# Nanobody design against a DUF1330 protein

The target is a DUF1330 domain-containing protein from a Flavobacteriales bacterium.

Target sequence: MKAFGIFDVLSIHDEEGMARYREQVVPVVERFGGRYVAVGGPLEPVEGAERPTFPVIIEFPDMDCARAWYGSAEYAELKDLRHRSAHTQAYFLQAII

Starting nanobody, numbered sequentially along the chain: QVQLVESGGGLVRTGGSLRLSCAASGSSIEYAEYKWYRQAPGLQREWIATIDTYGTTTYASSVEGRFTGSRENEETVYLYLNNLEPEDTAVYYCEVFVLETYRGYWGQGTQVTVSS

Predicted structure:
Amino acid sequence: MKAFGIFDVLSIHDEEGMARYREQVVPVVERFGGRYVAVGGPLEPVEGAERPTFPVIIEFPDMDCARAWYGSAEYAELKDLRHRSAHTQAYFLQAII
Amino acid sequence: QVQLVESGGGLVRTGGSLRLSCAASGSSIEYAEYKWYRQAPGLQREWIATIDTYGTTTYASSVEGRFTGSRENEETVYLYLNNLEPEDTAVYYCEVFVLETYRGYWGQGTQVTVSS
């Protein structure tokens, strides 16, 4: 079953760092079978008081691929760069399909 | 892919004003954010403004109140530089962040020089 990486970029305090992250991250995600399926929007709120700030959704072939990416040596430096550059939240979500 | 050109730099006296332009062309730029940066000689590149897909702008504290970003359309944004000081002397760069592909593209920069 597929898995989703659900990220929300809540704030960026080092925009240059995030620019470098964006220049490098897509090939790494793709190496683990991931693909970006939503980035930031357009976002249309439809109900509720809470909403994401800048959502990013990455689809993986399964949960093992998502975990392998996130824990990989290839992603480690980029993960660190993102953590130093931005405040984010993230979780993996198991798809039913 | 995406090509991006900044323009509008020049020499201006302290207290003066300039308008910088950023023109992008290429695929998928309909959903893009534009970000302005500057780099003075010997210093790190500094982010100064973001113009999101809706035209909403945010600013670094160093330029807030003096600089104004605006979005004319999907392909063109401006940065209005007002009340310029010698410390604003730098090469100004524009980045177009294409949301659909999660990629940023840069122009070559435009020089702004503020004389005392």
């Amino acid at each position: 079953m597929k898995a989703f990486g659900i990220f929300d970029v809540l704030s960026i305090h080092d925009e240059e760092g995030m620019a470098r992250y964006r220049e490098q991250v897509v090939p790494v995600v793709e190496r683990f079978g991931g693909r970006y399926v939503a980035v930031g929007g357009p976002l249309e709120p439809v109900e509720g008081a809470e909403r994401p700030t800048f959502p990013v959704i990455i689809e993986f072939p399964d949960m093992d691929c998502a975990r392998a990416w996130y824990g990989s040596a290839e992603y480690a430096e980029l993960k660190d760069l993102r953590h130093r550059s931005a405040h984010t939240q993230a979780y993996f979500l198991q798809a039913i399909i | 892919q995406v090509q991006l050109v900044e323009s509008g730099g020049g020499l201006v006296r302290t207290g003066g004003s300039l308008r910088l332009s950023c023109a992008a062309s290429g695929s998928s730029i309909e959903y893009a954010e534009y970000k302005w940066y500057r780099q003075a000689p010997g210093l790190q590149r500094e982010w100064i403004a973001t113009i999101d897909t809706y035209g909403t702008t945010t600013y670094a504290s160093s330029v807030e109140g003096r600089f104004t970003g605006s979005r004319e359309n999907e392909e063109t944004v401006y940065l209005y530089l007002n009340n310029l000081e010698p410390e604003d002397t730098a090469v100004y760069y524009c980045e177009v962040f294409v949301l659909e592909t999660y990629r940023g593209y840069w122009g070559q920069g435009t020089q702004v020089t503020v004389s005392s």

All structures and binding effects described here are computed predictions, not measurements.

## 1. K35L+Y102N+R103Y

In the starting baseline, binder K35 forms a salt bridge with target E15. In CDR3, Y102 lies against target Y21, R22, V25, V26, Y36 and V39, while R103 grazes target V26.

Predicted affinity decreases sharply, and the edits are dropped. No reliable binding mode emerges, plausibly because a charge pair and a broadly contacting ring disappear together.

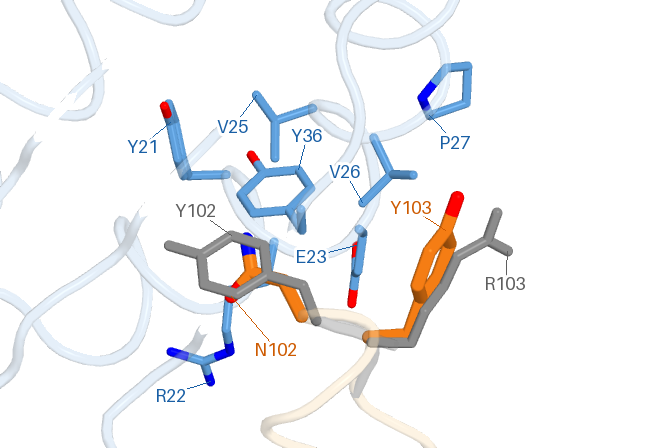
Y102N and R103Y overlaid on the baseline pose near target R22, V26 and Y36, with old side chains gray, new ones orange and target residues blue. In every panel, a dashed line is a polar contact in that particular model; only those that persist from model to model count as bonds in the text.

## 2. E33Q+L99R+E100T

Binder L99 rests on target V39 and F54. Binder E33 only brushes that phenylalanine, and E100 has no stable contact.

The result is a large predicted loss, so the baseline stays. The complex is too uncertain to show why, though losing the leucine's hydrophobic contacts may contribute in this background.

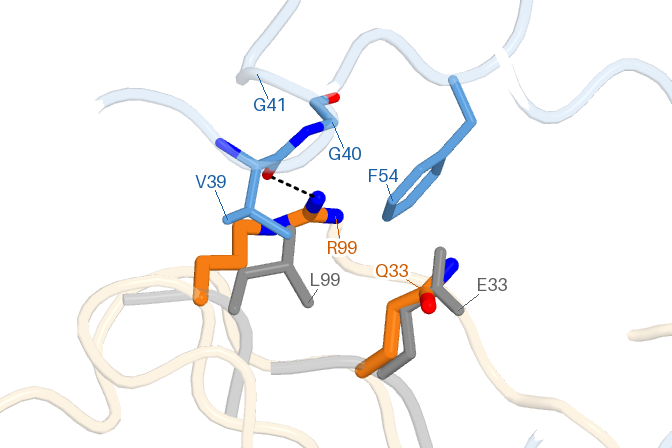
L99R and E33Q near target V39, G40, G41 and F54.

## 3. Y31E+L99Y+Y102R

Binder Y31 lies against target P42, L99 against target V39 and F54, and Y102 across the target's helix and strand residues.

Predicted affinity falls steeply, and the design is set aside. It has no dependable pose. Replacing two aromatic rings with charged groups probably suits these largely nonpolar contacts poorly.

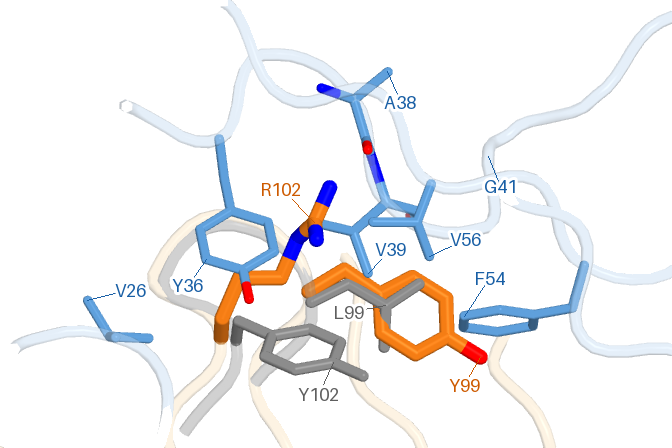
Y102R and L99Y overlaid on the baseline pose near target Y36, V39 and F54.

## 4. E33F+E95D

Binder E95 forms a salt bridge with target R22, while binder E33 sits at the edge of target F54.

A large predicted loss leaves the baseline unchanged. The new contacts are uncertain: the shorter aspartate may fall short of the arginine, or the added ring may crowd the interface.

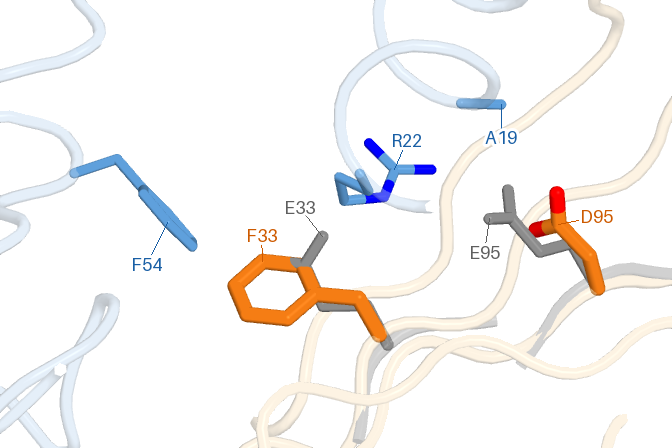
E33F and E95D overlaid on the baseline pose near target A19, R22 and F54.

## 5. F97R+L99W+R103K

Binder F97 contacts target R22 and F54, L99 contacts target V39 and F54, and R103 skims target V26.

Predicted affinity decreases greatly, and none of the edits is kept. No clear pose forms. An arginine beside target R22 could be repelled, and tryptophan may be too bulky for binder position 99.

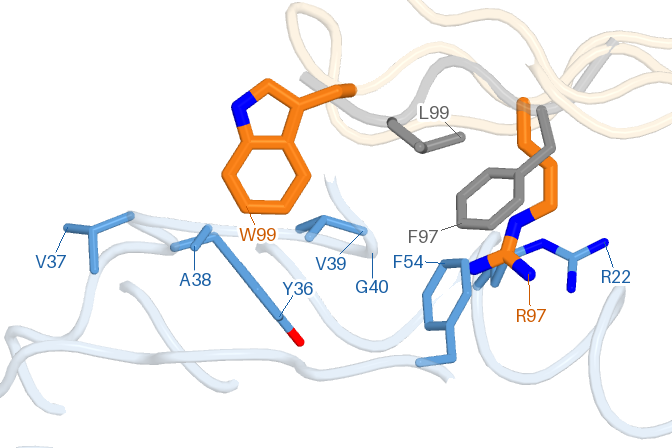
L99W and F97R overlaid on the baseline pose near target R22, V39 and F54.

## 6. F97I+L99R+E100T

Binder F97 and L99 together cover target R22, V39 and F54, whereas binder E100 makes no lasting contact.

The predicted gain is large, and this design becomes the baseline. Binder I97 keeps the contact with target R22, while R99 hydrogen-bonds to the backbone of target V39 and lies against G40. In the framework, Y37 now meets target A19 and hydrogen-bonds to R22, and binder R45 pairs with target E23. Binder Y102 leaves target V25 and V26.

Design 2 also contains L99R+E100T, so the smaller residue at 97 may be what lets the binder settle differently. That comparison is imperfect, because position 33 differs too.

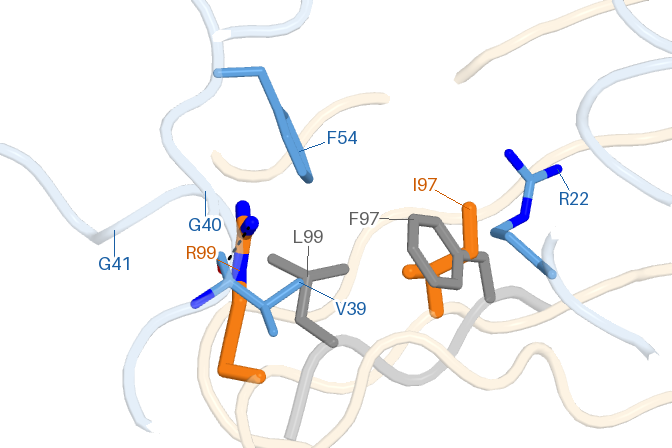
L99R and F97I near target R22, V39, G40 and F54.

## 7. E33Q+T57V+T101I

Binder T101 lightly touches target V26, Y36 and V39. Binder E33 grazes target F54, and T57 in CDR2 has no regular partner.

Predicted affinity increases, and all three edits carry forward. Binder I101 packs against target V26 and Y36, while Q33 stays marginal and V57 makes no stable contact. Binder R99 trades its hydrogen bond for contact with target P42, and Y102 loses target V39. A larger, nonpolar side chain on a hydrophobic patch is the likeliest explanation, although T101I is not tested alone.

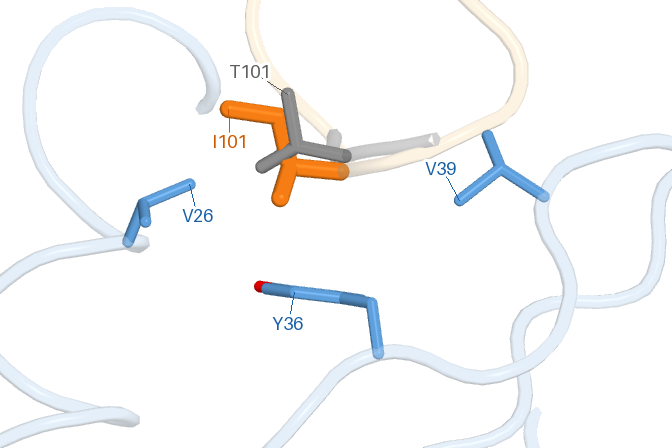
T101I beside target V26, Y36 and V39.

## 8. R99L+T100A+G104S

Binder R99 rests on target P42. Binder T100 just reaches target Y36 and V39, and G104 just reaches target R22.

The design shows a large predicted loss and is discarded. With no trustworthy pose, the cause is unclear. Leucine is accommodated at 99 in the starting design, so any penalty from it may depend on the surrounding loop.

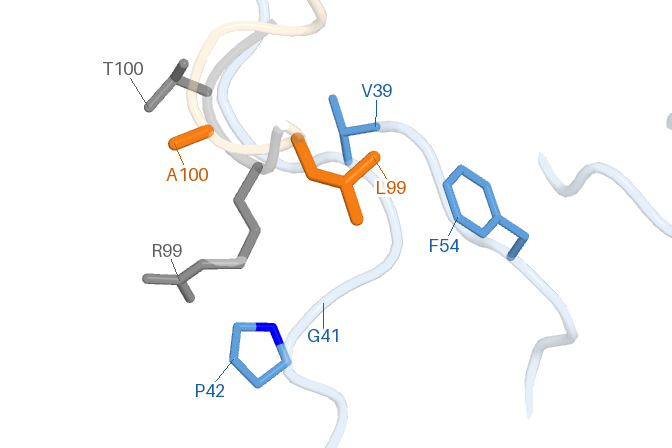
R99L and T100A near target V39, P42 and F54.

## 9. K35Y+I97E+T100V

Binder K35 pairs with target E15 and, despite their like charges, lies against target R22. Binder I97 also contacts that arginine, while T100 skims target Y36 and V39.

Predicted affinity drops far below the baseline, which is retained. The binder cannot be placed reliably. Losing the lysine's salt bridge and burying a carboxylate at 97 are both plausible costs.

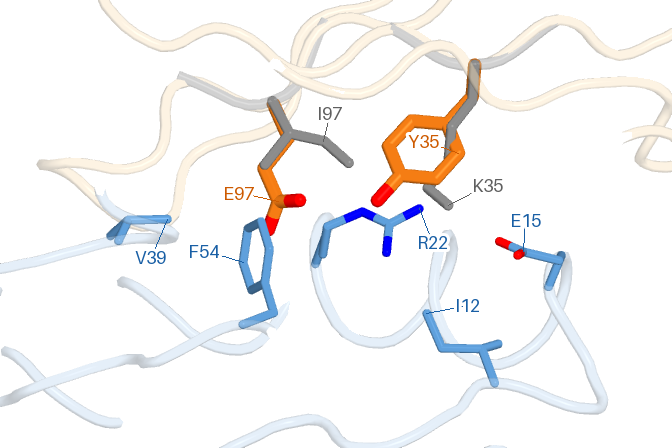
K35Y and I97E overlaid on the baseline pose near target E15, R22 and F54.

## 10. R99L+G104S

Binder R99 contacts target P42, and G104 sits at the fringe of target R22.

The predicted loss is large, and the pair is rejected. As in design 8, no dependable complex forms, so T100A is not needed for that result. The loop may rely on arginine's reach, glycine's compactness and flexibility, or both.

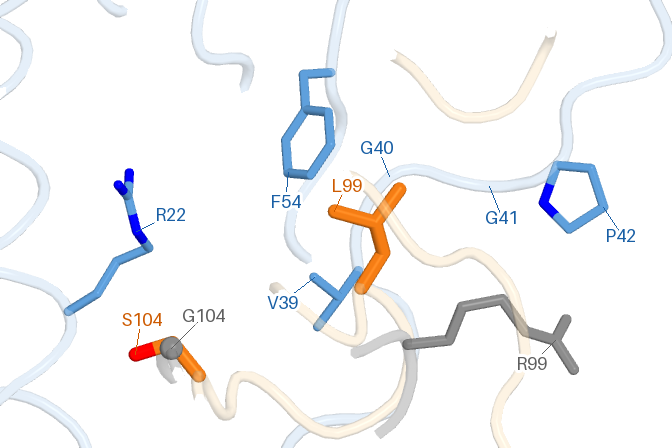
R99L and G104S overlaid on the baseline pose near target R22, V39 and P42.

## 11. Y54F+E95Y

Binder Y54 in CDR2 hydrogen-bonds to the backbone of target L43, and binder E95 pairs with target R22.

Predicted affinity decreases sharply, and the baseline holds. The pose is unresolved, but each edit removes a group that probably matters: the hydroxyl at 54 and the negative charge at 95.

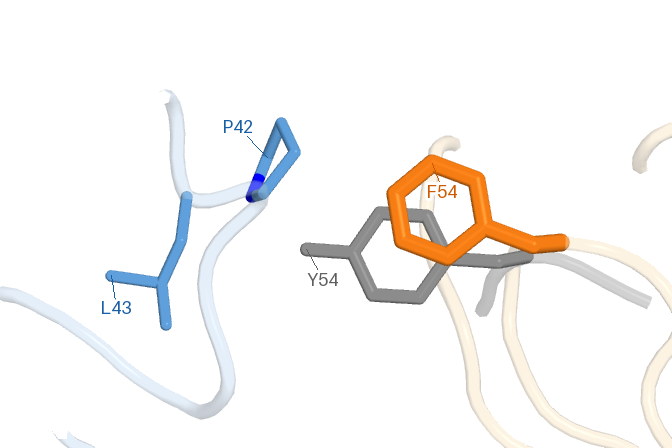
Y54F overlaid on the baseline pose beside target P42 and L43.

## 12. I97T+R99N

Binder I97 leans on target R22, and binder R99 on target P42.

These edits bring a large predicted loss and are not kept. No convincing pose remains. Both replacements are smaller and polar, and may leave those surfaces poorly covered.

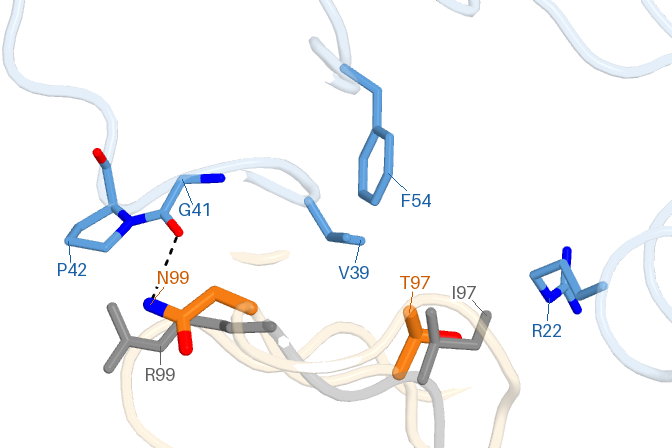
R99N and I97T near target R22, V39, P42 and F54.

## 13. T53V+V98L

Binder T53 has no consistent target contact, and V98 only brushes target V39.

A predicted gain makes this the new baseline. The edited residues remain peripheral, with V53 grazing target G40 and L98 grazing target V39. Elsewhere, binder R99 gives up target P42 for a backbone-to-backbone hydrogen bond with V39, binder Q33 packs against target F54, and binder Y102 regains target V39. The benefit appears indirect, perhaps arising from better positioning of the loops.

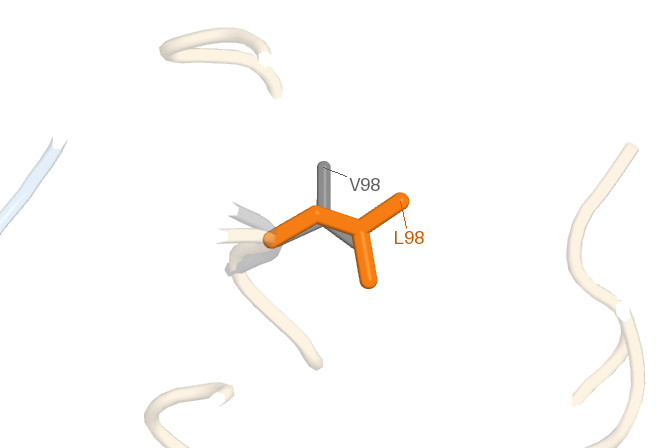
V98L, with no target residue close enough to be drawn.

## 14. I101T+Y102L+R103A

Binder I101 covers target V26 and Y36. Binder Y102 nestles among target M18, Y21, R22, Y36, V39, F54 and V56, while binder R103 skims target R22 and V26.

Predicted affinity decreases greatly, so the baseline stands. Binder L102 retains target Y21, R22 and Y36 but loses the rest, and T101 makes only glancing contact. Target E16 loses its salt bridge with binder R45 and gains a backbone hydrogen bond with binder W47. Reduced hydrophobic packing at 101 and 102 is the probable cost.

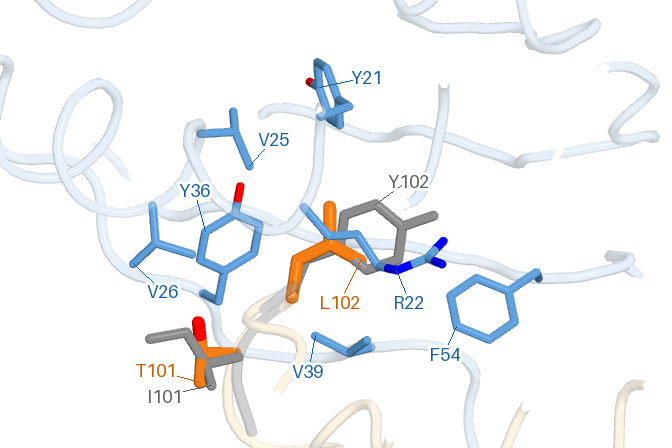
Y102L and I101T near target Y21, R22, V26, Y36 and V39.

## 15. V53T+L98Y+T100E

All three binder residues make only faint contact: V53 with target G40, L98 with target V39, and T100 with target Y36 and V39.

The outcome is a large predicted loss, and the edits are dropped. Binder T53 and E100 have no stable contacts, and Y98 stays marginal. Binder Y54 gains target R51 and Y102 gains target V25, but binder R45, R99 and I101 lose their respective links to target E23, V39 and V26. Peripheral edits again seem to reposition the residues that carry the interface.

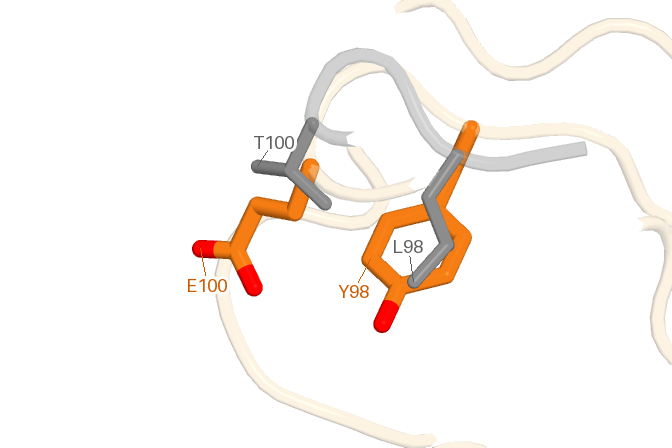
T100E and L98Y, with no target residue near enough to be shown.

## 16. Y31Q+Y102F+G104L

Binder Y31 rests on target P42, Y102 fills the space between the target's helix and strands, and G104 grazes target R22.

Predicted affinity falls heavily, leaving the baseline in place. No reliable pose is found. Phenylalanine keeps the ring at 102, so the cause could be its missing hydroxyl, the lost ring at 31 or crowding at 104.

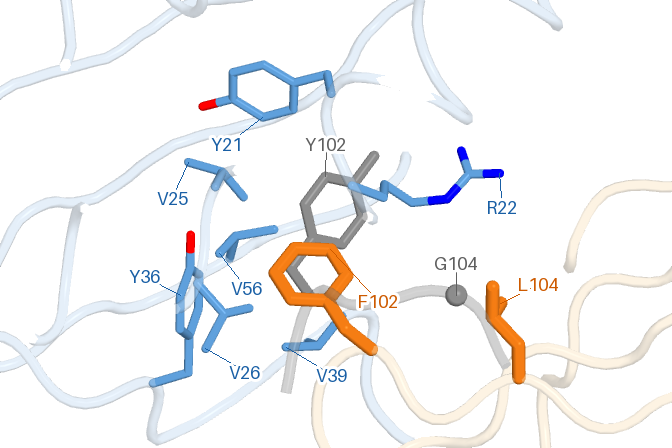
Y102F and G104L near target Y21, R22, Y36 and V56.

## 17. I97F+T100A+I101T

Binder I97 contacts target R22, I101 contacts target V26 and Y36, and T100 lightly meets target Y36 and V39.

A large predicted loss rules this design out. Its contacts are uncertain, but it reverses edits from designs 6 and 7, which fits a preference for isoleucine at 97, 101 or both. T100A may also contribute.

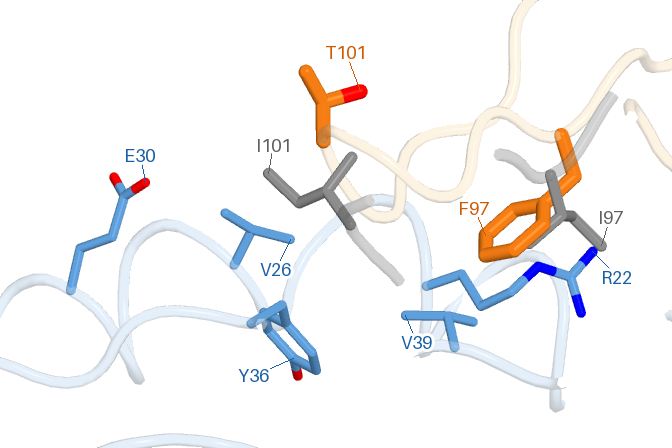
I97F and I101T near target R22, V26, Y36 and V39.

## 18. Y102R+R103K+G104R

Binder Y102 spans the hydrophobic patch around target Y21, Y36 and V39, while binder R103 and G104 both border target R22.

Predicted affinity decreases steeply, and the baseline is kept. There is no settled pose. The design probably suffers from losing the ring and adding positive charge near the target's arginine.

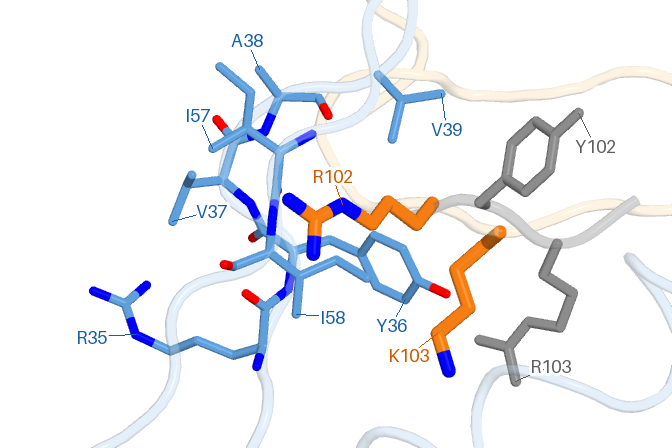
Y102R and R103K overlaid on the baseline pose near target R35, Y36, V37 and V39.

## 19. E95W+I97Q+T100L

Binder E95 and I97 both engage target R22, through charge and packing respectively. Binder T100 brushes target Y36 and V39.

The predicted loss is large, and the edits are not adopted. Their contacts cannot be assigned, but replacing the arginine's acidic partner with a bulky tryptophan is a likely contributor.

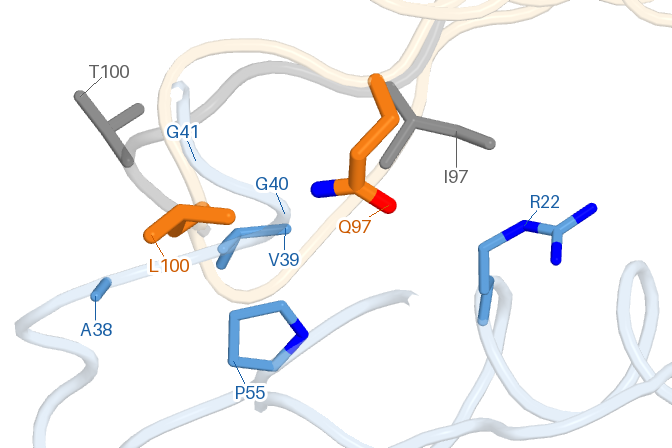
T100L and I97Q overlaid on the baseline pose near target R22, V39 and G40.

## What the target wants from a binder

The best design is design 13, which carries E33Q+T53V+T57V+F97I+V98L+L99R+E100T+T101I. It shows a large predicted gain over the start and a confidently modelled interface.

Final sequence: QVQLVESGGGLVRTGGSLRLSCAASGSSIEYAQYKWYRQAPGLQREWIATIDVYGTVTYASSVEGRFTGSRENEETVYLYLNNLEPEDTAVYYCEVILRTIYRGYWGQGTQVTVSS

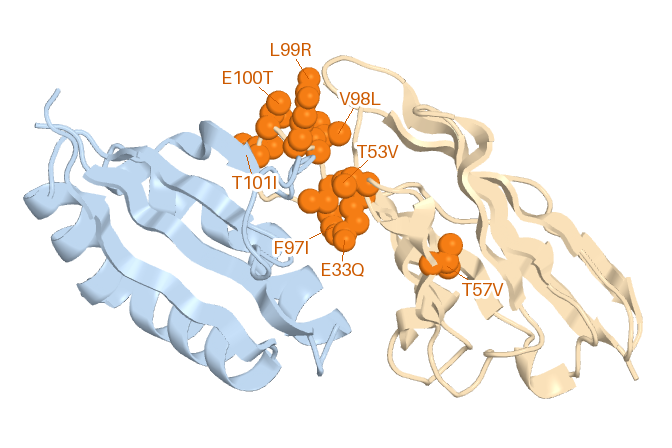
The final complex, with the target pale blue, the binder pale orange and side chains that differ from the start as orange spheres.

The predictions favor tyrosine at binder position 102, reaching between the target's helix and strands, with isoleucine at 101 covering target V26 and Y36. Around target R22, they favor binder E95 for a salt bridge, Y37 for a hydrogen bond and an aliphatic I97 for packing. The target's acidic residues are met by basic ones, with binder K35 pairing with target E15, and binder R45 with target E16 and E23. Framework W47 and W106 add packing against target E15 and A19.

Along the target's strand and adjoining loop, the favored design has binder R99 bonded through its backbone to target V39, and binder Y31 and Y54 against target P42. Binder Y54 also hydrogen-bonds to the backbone of target L43, and Q33 rests on target F54. The value of R99 and Q33 appears to depend on their neighbors, since both also occur in design 2. Binder V53 and L98 may help indirectly.

The predictions disfavor designs that replace Y102, E95 or K35, put polar or charged side chains at 97, or enlarge G104. Because every design combines edits, these preferences are inferences from combinations rather than isolated effects.